The surface this binder covers is mostly greasy: an exposed strand edge, the faces of neighbouring helices and a few loops, with charged residues dotted around the rim. It belongs to the target, a nucleotide-binding universal stress UspA family protein from Deinococcus. Every structure and every effect described here is computed, and no experiment has confirmed any of them.

Target sequence: MFRQVLVPVDFGVCSVRAVHHACDLVRAIGGSLTLLHVLEDVEDTSPDGEAARRAESRLRTLAGRSRRPAHVVVEPGHGRPVAQVILAVAARLRAELLVLGPHGQADPDSRQLGRVTRDLLLEARLPVQVVPGRWPLPGPPGARWRMLAGEG
Starting binder sequence: RKLYPVSYIFPGGNKKVLEEMEKAEEEFEKLLEKLDDEEAEKKIKTYEVTDDNGNKWNIILFVKDGLLFVIAYPVDKLTDQYKEYLKYIQ

Folding the sequences together gives this model.
Amino acid sequence: MFRQVLVPVDFGVCSVRAVHHACDLVRAIGGSLTLLHVLEDVEDTSPDGEAARRAESRLRTLAGRSRRPAHVVVEPGHGRPVAQVILAVAARLRAELLVLGPHGQADPDSRQLGRVTRDLLLEARLPVQVVPGRWPLPGPPGARWRMLAGEG
Amino acid sequence: RKLYPVSYIFPGGNKKVLEEMEKAEEEFEKLLEKLDDEEAEKKIKTYEVTDDNGNKWNIILFVKDGLLFVIAYPVDKLTDQYKEYLKYIQ
Repeated sequence: MFRQVLVPVDFGVCSVRAVHHACDLVRAIGGSLTLLHVLEDVEDTSPDGEAARRAESRLRTLAGRSRRPAHVVVEPGHGRPVAQVILAVAARLRAELLVLGPHGQADPDSRQLGRVTRDLLLEARLPVQVVPGRWPLPGPPGARWRMLAGEG
Repeated sequence: RKLYPVSYIFPGGNKKVLEEMEKAEEEFEKLLEKLDDEEAEKKIKTYEVTDDNGNKWNIILFVKDGLLFVIAYPVDKLTDQYKEYLKYIQ
């Protein structure tokens, strides 16, 4: 049982499919799930600001599609590299697995891994799974599929 | 030429092992070029790699459900939890 599985989310299709995989994983072998969004390139990164509230709402919508409870975290970047913020949160939560997509929203057609994903593979001190953008979704709507299918 | 989407599973933080995983992936993809999907899903390759500190690692490559899995794990630090995880993936 992984006590804490962490999934960084930038709301791109790759990260949404990573969430789907992590939900299936926690259902199959047990554990808890945390979805993380890093606030960057916004005017107001305060926890009570509009950007933070919008991000939290989007994370809760994505988490609400799961039958298992998932925690949500919105973390301000404060100009730090995104991978560094992710690792700091992973350490704080004592995460035991990172589940990532291969790309962020910025470069969806690259054959190379995105910068954040590559940095995490090099710097993380915990297991990392990179889930491809074509990870299969389970069967028809009306069950776990609709709860896990996010905005792509 | 067919390319499978790749899932990496790796404990992190070992540049030498990551480089060996990338090399193994490239070599395995060359083998897969000659195979249809049904034949590809029967192929498995396993390597033992020693990192710069003398620690031993296994690298396993296989295709399942249209995905290429590239998995590296340390030989002597495999927890029961991680073993269950690897069974779930395979």

In the starting model, the binder's first strand runs along the target's strand edge, where Y8 and F10 share backbone hydrogen bonds with the target's V130 and V128. The binder's S7 hydrogen-bonds to the target's Q129 and to the backbone of V130. Next to the strand, the binder's L18 packs on the target's L121 and L122. On the binder's last helix, Y85 reaches F2, L25 and L97, and Y88 covers L25, A28 and I29. L67 and F69 rest against W135. This design is the first baseline, and each mutant below is compared with the best design so far.

Does combining L to G at position 18 with D to S at position 65 weaken binding?

Result: Yes, predicted binding falls far below the baseline, which stays. L18 packs on the target's L121 and L122, while D65 only grazes P136. The mutant has no reliable modelled placement, so its new contacts can't be read. Glycine has no side chain to fill L18's greasy contact, which may be the larger problem.

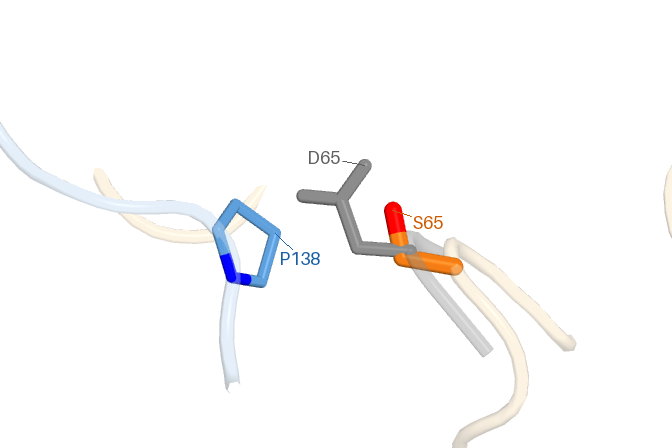
D to S at position 65 near the target's P138, with the old side chain gray, the new one orange and the target blue. Dashes in these pictures mark polar contacts in a single prediction; the description keeps to bonds found in a majority of the models.

Would you expect P to I at position 5, together with F to Y at position 10, to help this binder engage the target?

Result: No, the pair is predicted to hinder engagement, and the baseline stays. Y10 keeps the strand pairing with V128 and the packing on L121, and adds a hydrogen bond to L121's backbone. I5, however, loses P5's packing on P132 and R134, and the whole pose shifts. The extra hydrogen bond apparently doesn't make up for the disturbance, though the two mutations can't be separated.

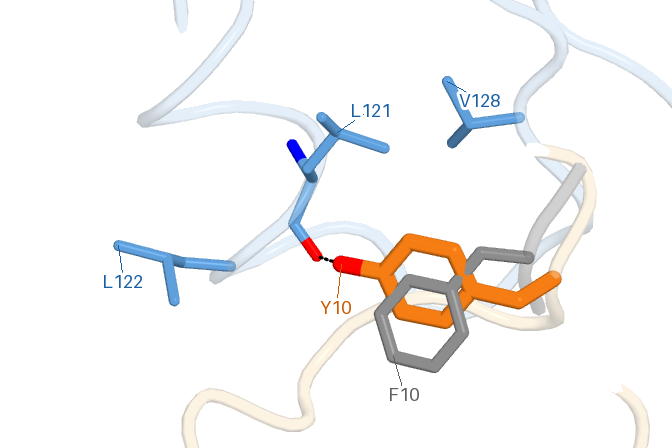
F to Y at position 10, with the target's L121, L122 and V128.

Answer with up, down or flat: how does a mutant with V to T at position 6, F to Y at position 10 and L to K at position 18 affect binding?

Result: Down, and by a large predicted margin, so the baseline stays. V6 makes only slight contact with V130 and P132, but F10 packs on L121 and L18 on both L121 and L122. The model finds no dependable pose for the mutant. A likely contributor is lysine's charge, placed where leucine met two greasy leucines.

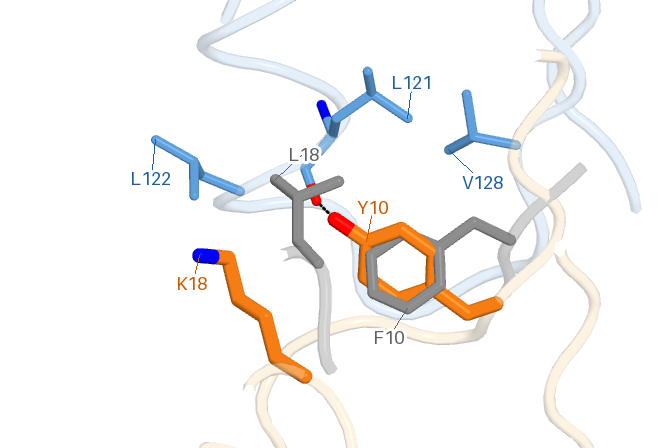
F to Y at position 10 and L to K at position 18, with the target's L121, L122 and V128.

Does F to L at position 10, paired with Y to H at position 88, weaken binding?

Result: Yes, the predicted loss is large, and the baseline stays. F10 packs on L121, and Y88 lies over the target's L25, A28 and I29. Again the predicted pose is too uncertain to show what replaces these contacts. Histidine is smaller and more polar than tyrosine, which may suit that greasy patch poorly, but the leucine could share the blame.

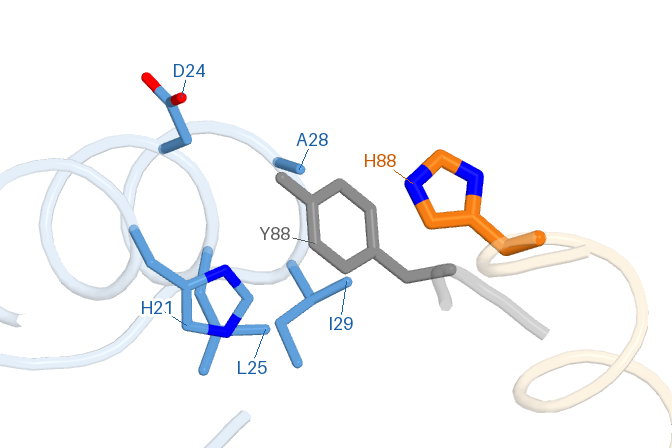
Y to H at position 88, laid onto the earlier design's pose, with the target's H21, D24, L25, A28 and I29.

Would you expect F to I at position 10, with L to W at position 18, to help the binder engage the target?

Result: Yes, predicted engagement improves, and both mutations carry forward into a new baseline. I10 gives up the packing on L121 but keeps the backbone pairing with V128. W18 still covers L121 and L122 and now reaches L113 too. The larger tryptophan probably makes up for what position 10 gives away, although neither mutation is tested alone.

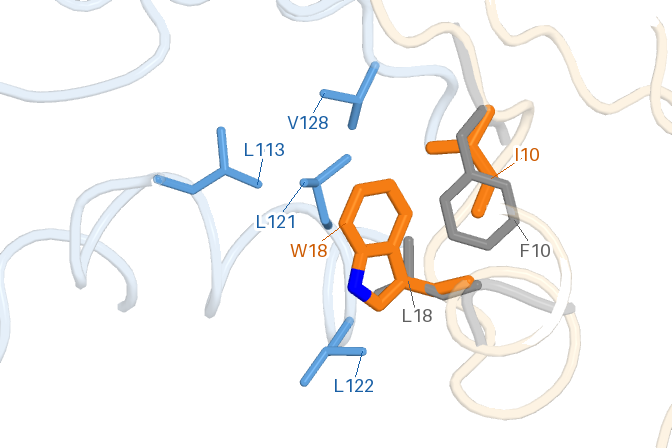
F to I at position 10 and L to W at position 18, with the target's L113, L121, L122 and V128.

Up, down or flat: how does L to I at position 67 affect binding?

Result: Up, so the prediction favors isoleucine and it joins the baseline. In the current model L67 packs on P136, whereas I67 packs on W135, and the binder's P5 gains contact with R134. Both side chains are greasy and similar in size, so the benefit may come from isoleucine's different branching.

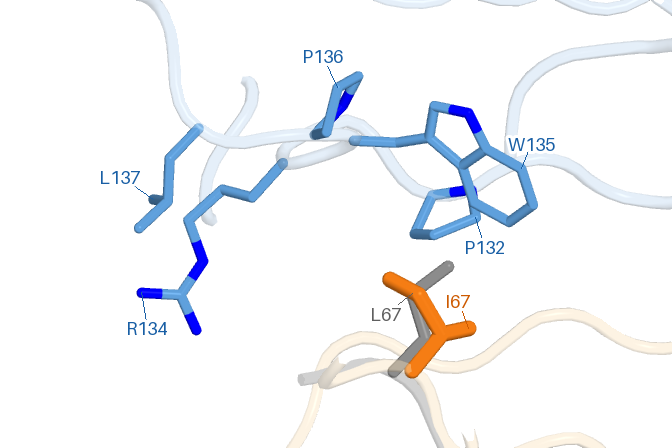
L to I at position 67, with the target's P132, R134, W135, P136 and L137.

Does a mutant carrying K to E at position 15, Y to I at position 85 and Y to F at position 88 weaken binding?

Result: Yes, predicted binding drops a long way, and the baseline stays. E15 still packs on L122, and F88 still covers L25 and A28. I85 keeps F2 and L97 but loses L25 and the hydrogen bond to Q129. The pose shifts, and the binder's E25 loses its salt bridge with R111. Isoleucine's lack of an aromatic ring at position 85 is one plausible cause among three mutations.

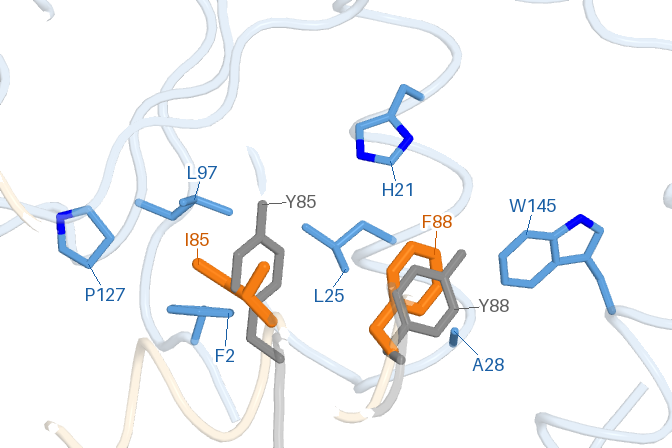
Y to I at position 85 and Y to F at position 88, with the target's F2, H21, L25, A28, L97, P127 and W145.

Would you expect Y to L at position 4, P to F at position 11 and Q to K at position 81 to help engagement?

Result: Yes, the trio is predicted to help, and all three mutations enter the baseline. L4 loses a backbone hydrogen bond to R111. F11 now packs on P127, which P11 hardly met. K81 trades hydrogen bonds to M1's backbone and to E96 for a salt bridge with E96, and the binder's Y82 gains contacts with F2 and E96. Lysine's positive charge suits the negative E96, but the credit belongs to the group.

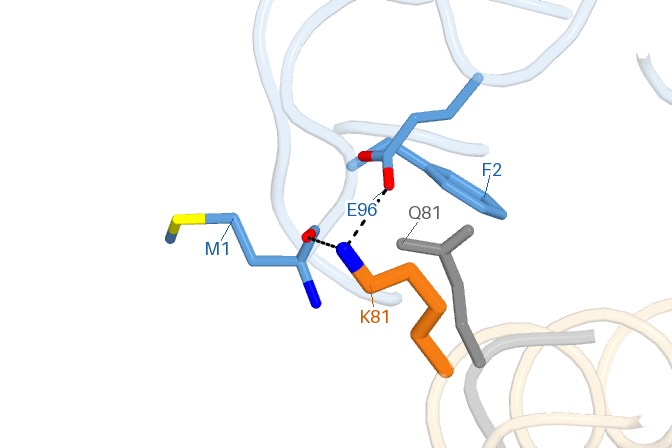
Q to K at position 81, with the target's M1, F2 and E96.

Up, down or flat: what do G to E at position 12, E to Q at position 25 and I to K at position 67 do to binding?

Result: Flat, by prediction, and the baseline stays. E12 makes only light contact, as G12 did. Q25 loses the salt bridge with R111, since glutamine carries no charge. K67 still packs on W135, exchanging P132 for P136. Lysine's long carbon chain may be enough to keep that contact.

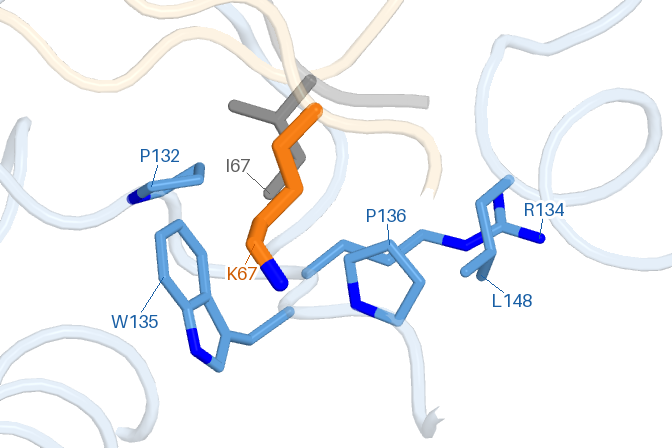
I to K at position 67, with the target's P132, R134, W135, P136 and L148.

Does L to Y at position 4, combined with I to L at position 67, weaken binding?

Result: No, predicted binding looks unaffected, and the baseline stays. Residue 4 brushes R111 with either side chain. L67 keeps W135 and swaps P132 for P136, while the binder's G12 gains a backbone hydrogen bond with L126. Leucine is as greasy as isoleucine, which may be why the exchange costs little here.

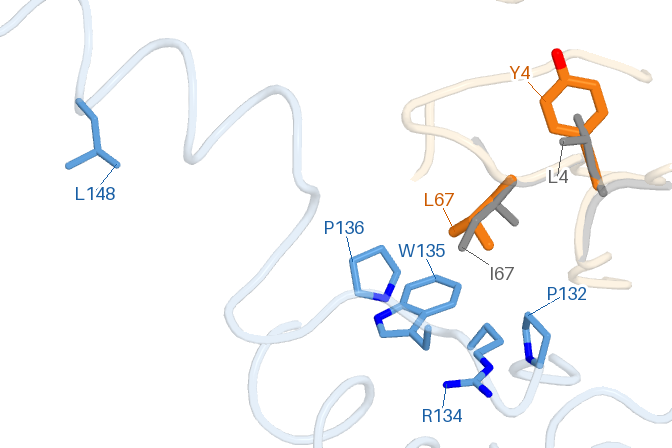
L to Y at position 4 and I to L at position 67, with the target's P132, R134, W135, P136 and L148.

Would you expect L to A at position 3, I to V at position 10 and E to Q at position 84 to help?

Result: No, engagement is predicted to stay about the same, and so does the baseline. A3 still packs on R111, V10 keeps both L121 and the pairing with V128, and Q84 still rests on I29. Valine is only slightly smaller than isoleucine, which fits the small effect.

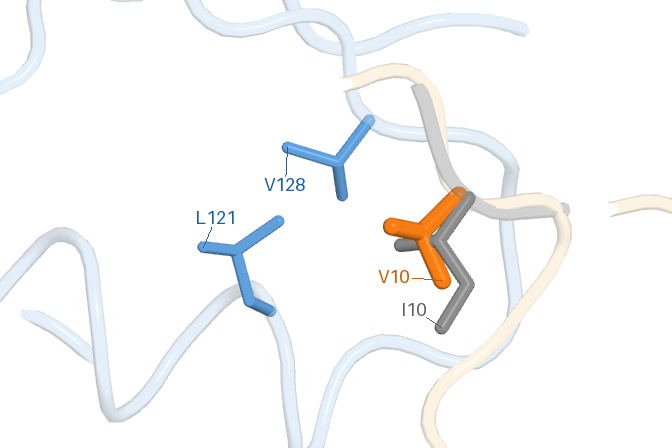
I to V at position 10, with the target's L121 and V128.

Up, down or flat: how does a mutant with D to A at position 65, E to Q at position 84 and Y to F at position 85 affect binding?

Result: Flat in the prediction, with the baseline unchanged. A65 picks up packing on W145, and Q84 stays on I29. F85 loses the hydrogen bond to Q129 but keeps F2, L25 and L97. The aromatic ring seems to matter more here than the hydroxyl, unless the other mutations hide a cost.

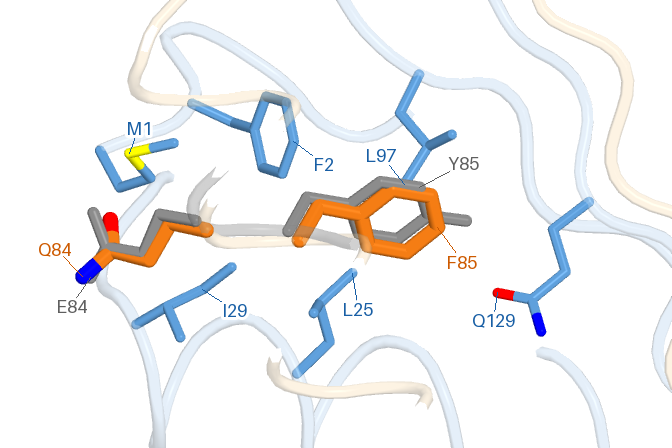
Y to F at position 85 and E to Q at position 84, with the target's M1, F2, L25, I29, L97 and Q129.

Does S to K at position 7, along with I to V at position 10 and I to L at position 67, weaken binding?

Result: Yes, the predicted loss is large, and the baseline stays. K7 loses S7's hydrogen bonds to Q129 and to V130's backbone, packing on Q129 and P132 instead. V10 keeps its contacts, and L67 still meets W135, but the binder's F69 no longer does. The last two mutations each appear in level-scoring mutants, so the long, charged lysine is the likelier culprit, though not a proven one.

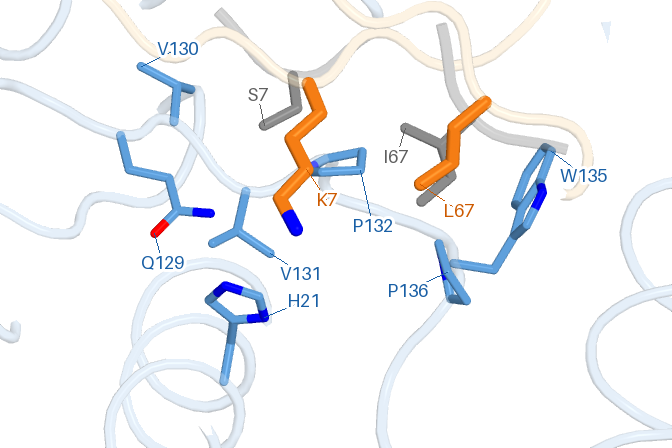
S to K at position 7 and I to L at position 67, with the target's H21, Q129, V130, V131, P132, W135 and P136.

Would you expect F to Y at position 11, with I to M at position 89, to help?

Result: No, the pair is predicted to hinder engagement, and the baseline stays. Y11 keeps P127 and adds R125 and L126, while M89 gains H21 and W135. Yet the binder's Y82 loses F2 and its hydrogen bond to E96's backbone. The new packing evidently doesn't compensate, and this mutant alone can't say which mutation is responsible.

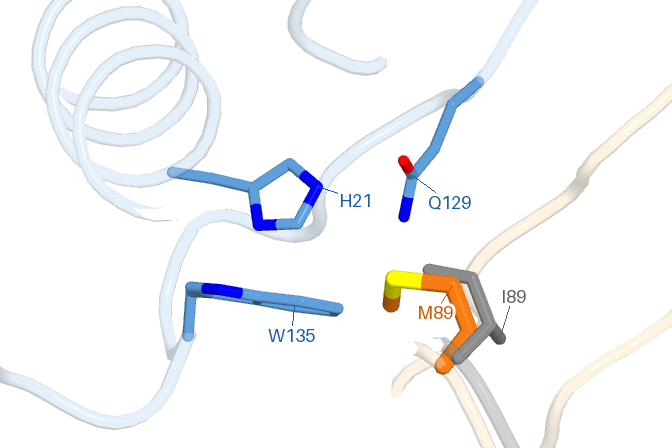
I to M at position 89, with the target's H21, Q129 and W135.

Up, down or flat: how does F to Y at position 11 affect binding on its own?

Result: Down, so the baseline keeps phenylalanine. Y11 packs on L126 and P127, and new backbone hydrogen bonds form nearby, but Y82 again loses F2 and E96. With no second mutation present, the predicted penalty belongs to tyrosine. Its added polar hydroxyl may fit less well beside proline and leucine.

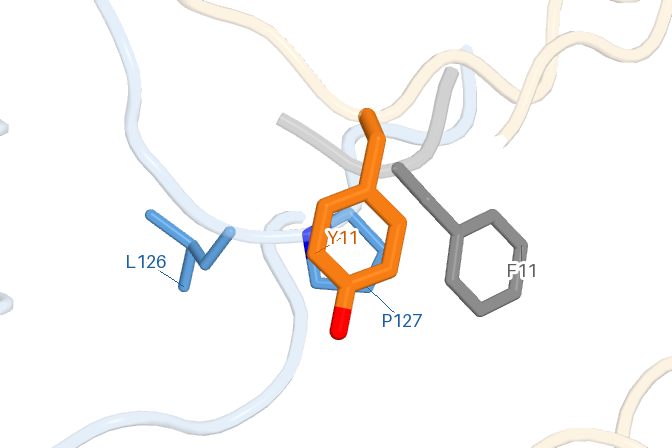
F to Y at position 11, with the target's L126 and P127.

Does a mutant with P to Q at position 5, Y to F at position 8 and G to V at position 13 weaken binding?

Result: Yes, by a large predicted margin, and the baseline stays. Q5 and F8 keep the contacts of the residues they replace. V13 packs on A124 and R125 but loses G13's backbone hydrogen bond with A124, and the binder's I10 leaves L121. Valine's added bulk may disturb this tight spot, though the combination leaves that open.

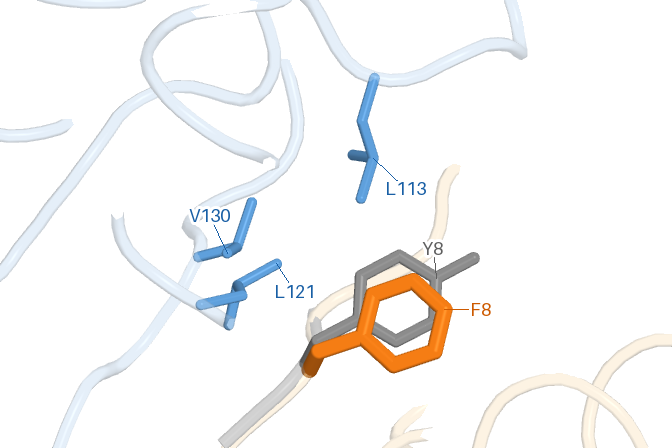
Y to F at position 8, with the target's L113, L121 and V130.

Would you expect F to V at position 11, W to V at position 18 and Y to N at position 85 to help?

Result: No, the trio is predicted to hinder engagement severely, and the baseline stays. V11 barely meets P127, and V18 loses L113. N85 gains M1, including a hydrogen bond to its backbone, but gives up L25, L97 and Q129. Three aromatic side chains shrink at once, which probably leaves greasy surface poorly covered.

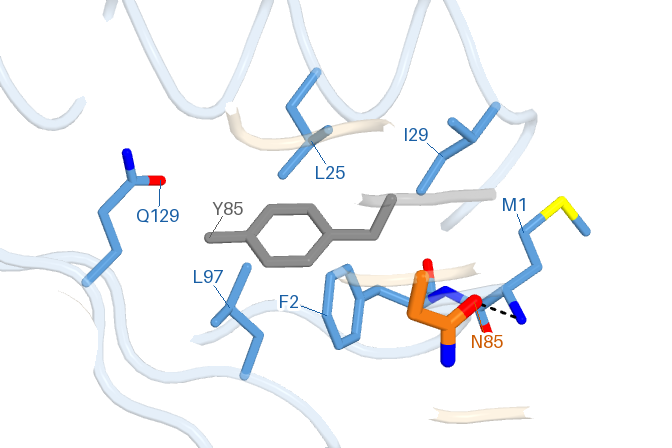
Y to N at position 85, with the target's M1, F2, L25, I29, L97 and Q129.

The best design is therefore the last baseline, carrying L4, I10, F11, W18, I67 and K81. It is predicted to bind far better than the start.

Final binder sequence: RKLLPVSYIIFGGNKKVWEEMEKAEEEFEKLLEKLDDEEAEKKIKTYEVTDDNGNKWNIILFVKDGILFVIAYPVDKLTDKYKEYLKYIQ

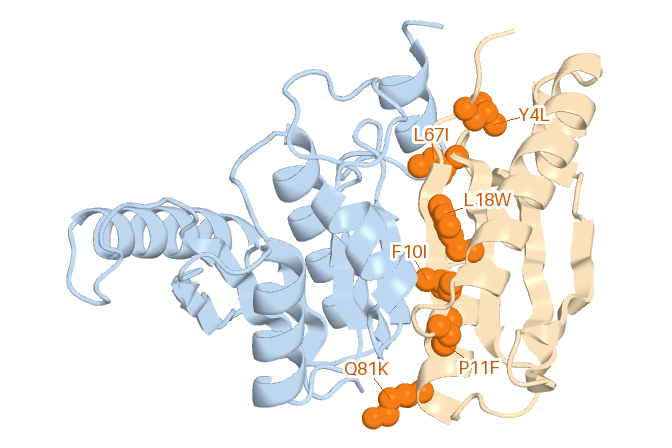
The whole final complex, target pale blue and binder pale orange, with the side chains that differ from the start as orange spheres.

What does this target want from a binder? The predictions favor a strand laid along V128 to V130, with a small side chain at position 7 that hydrogen-bonds to Q129, and a branched, greasy one at position 10. Isoleucine and valine both appear there in good designs. Position 18 favors a broad, greasy side chain over L113, L121 and L122; glycine, lysine and valine all appear in mutants that fall far behind. Position 11 favors phenylalanine against P127, and tyrosine is the one replacement shown to cost binding by itself.

On the last helix, position 85 seems to need an aromatic ring for F2, L25 and L97, and tyrosine at position 88 suits L25, A28 and I29. A positive charge at position 81 can pair with E96. Position 67 needs packing on W135 but tolerates isoleucine, leucine or even lysine. Positions 3, 4 and 84 look forgiving.

The changes to avoid are charge or lost bulk over the leucines, a lysine at position 7 and added bulk at the glycine in position 13. Most of these warnings come from combined mutations, so they are best treated as leads to test one at a time.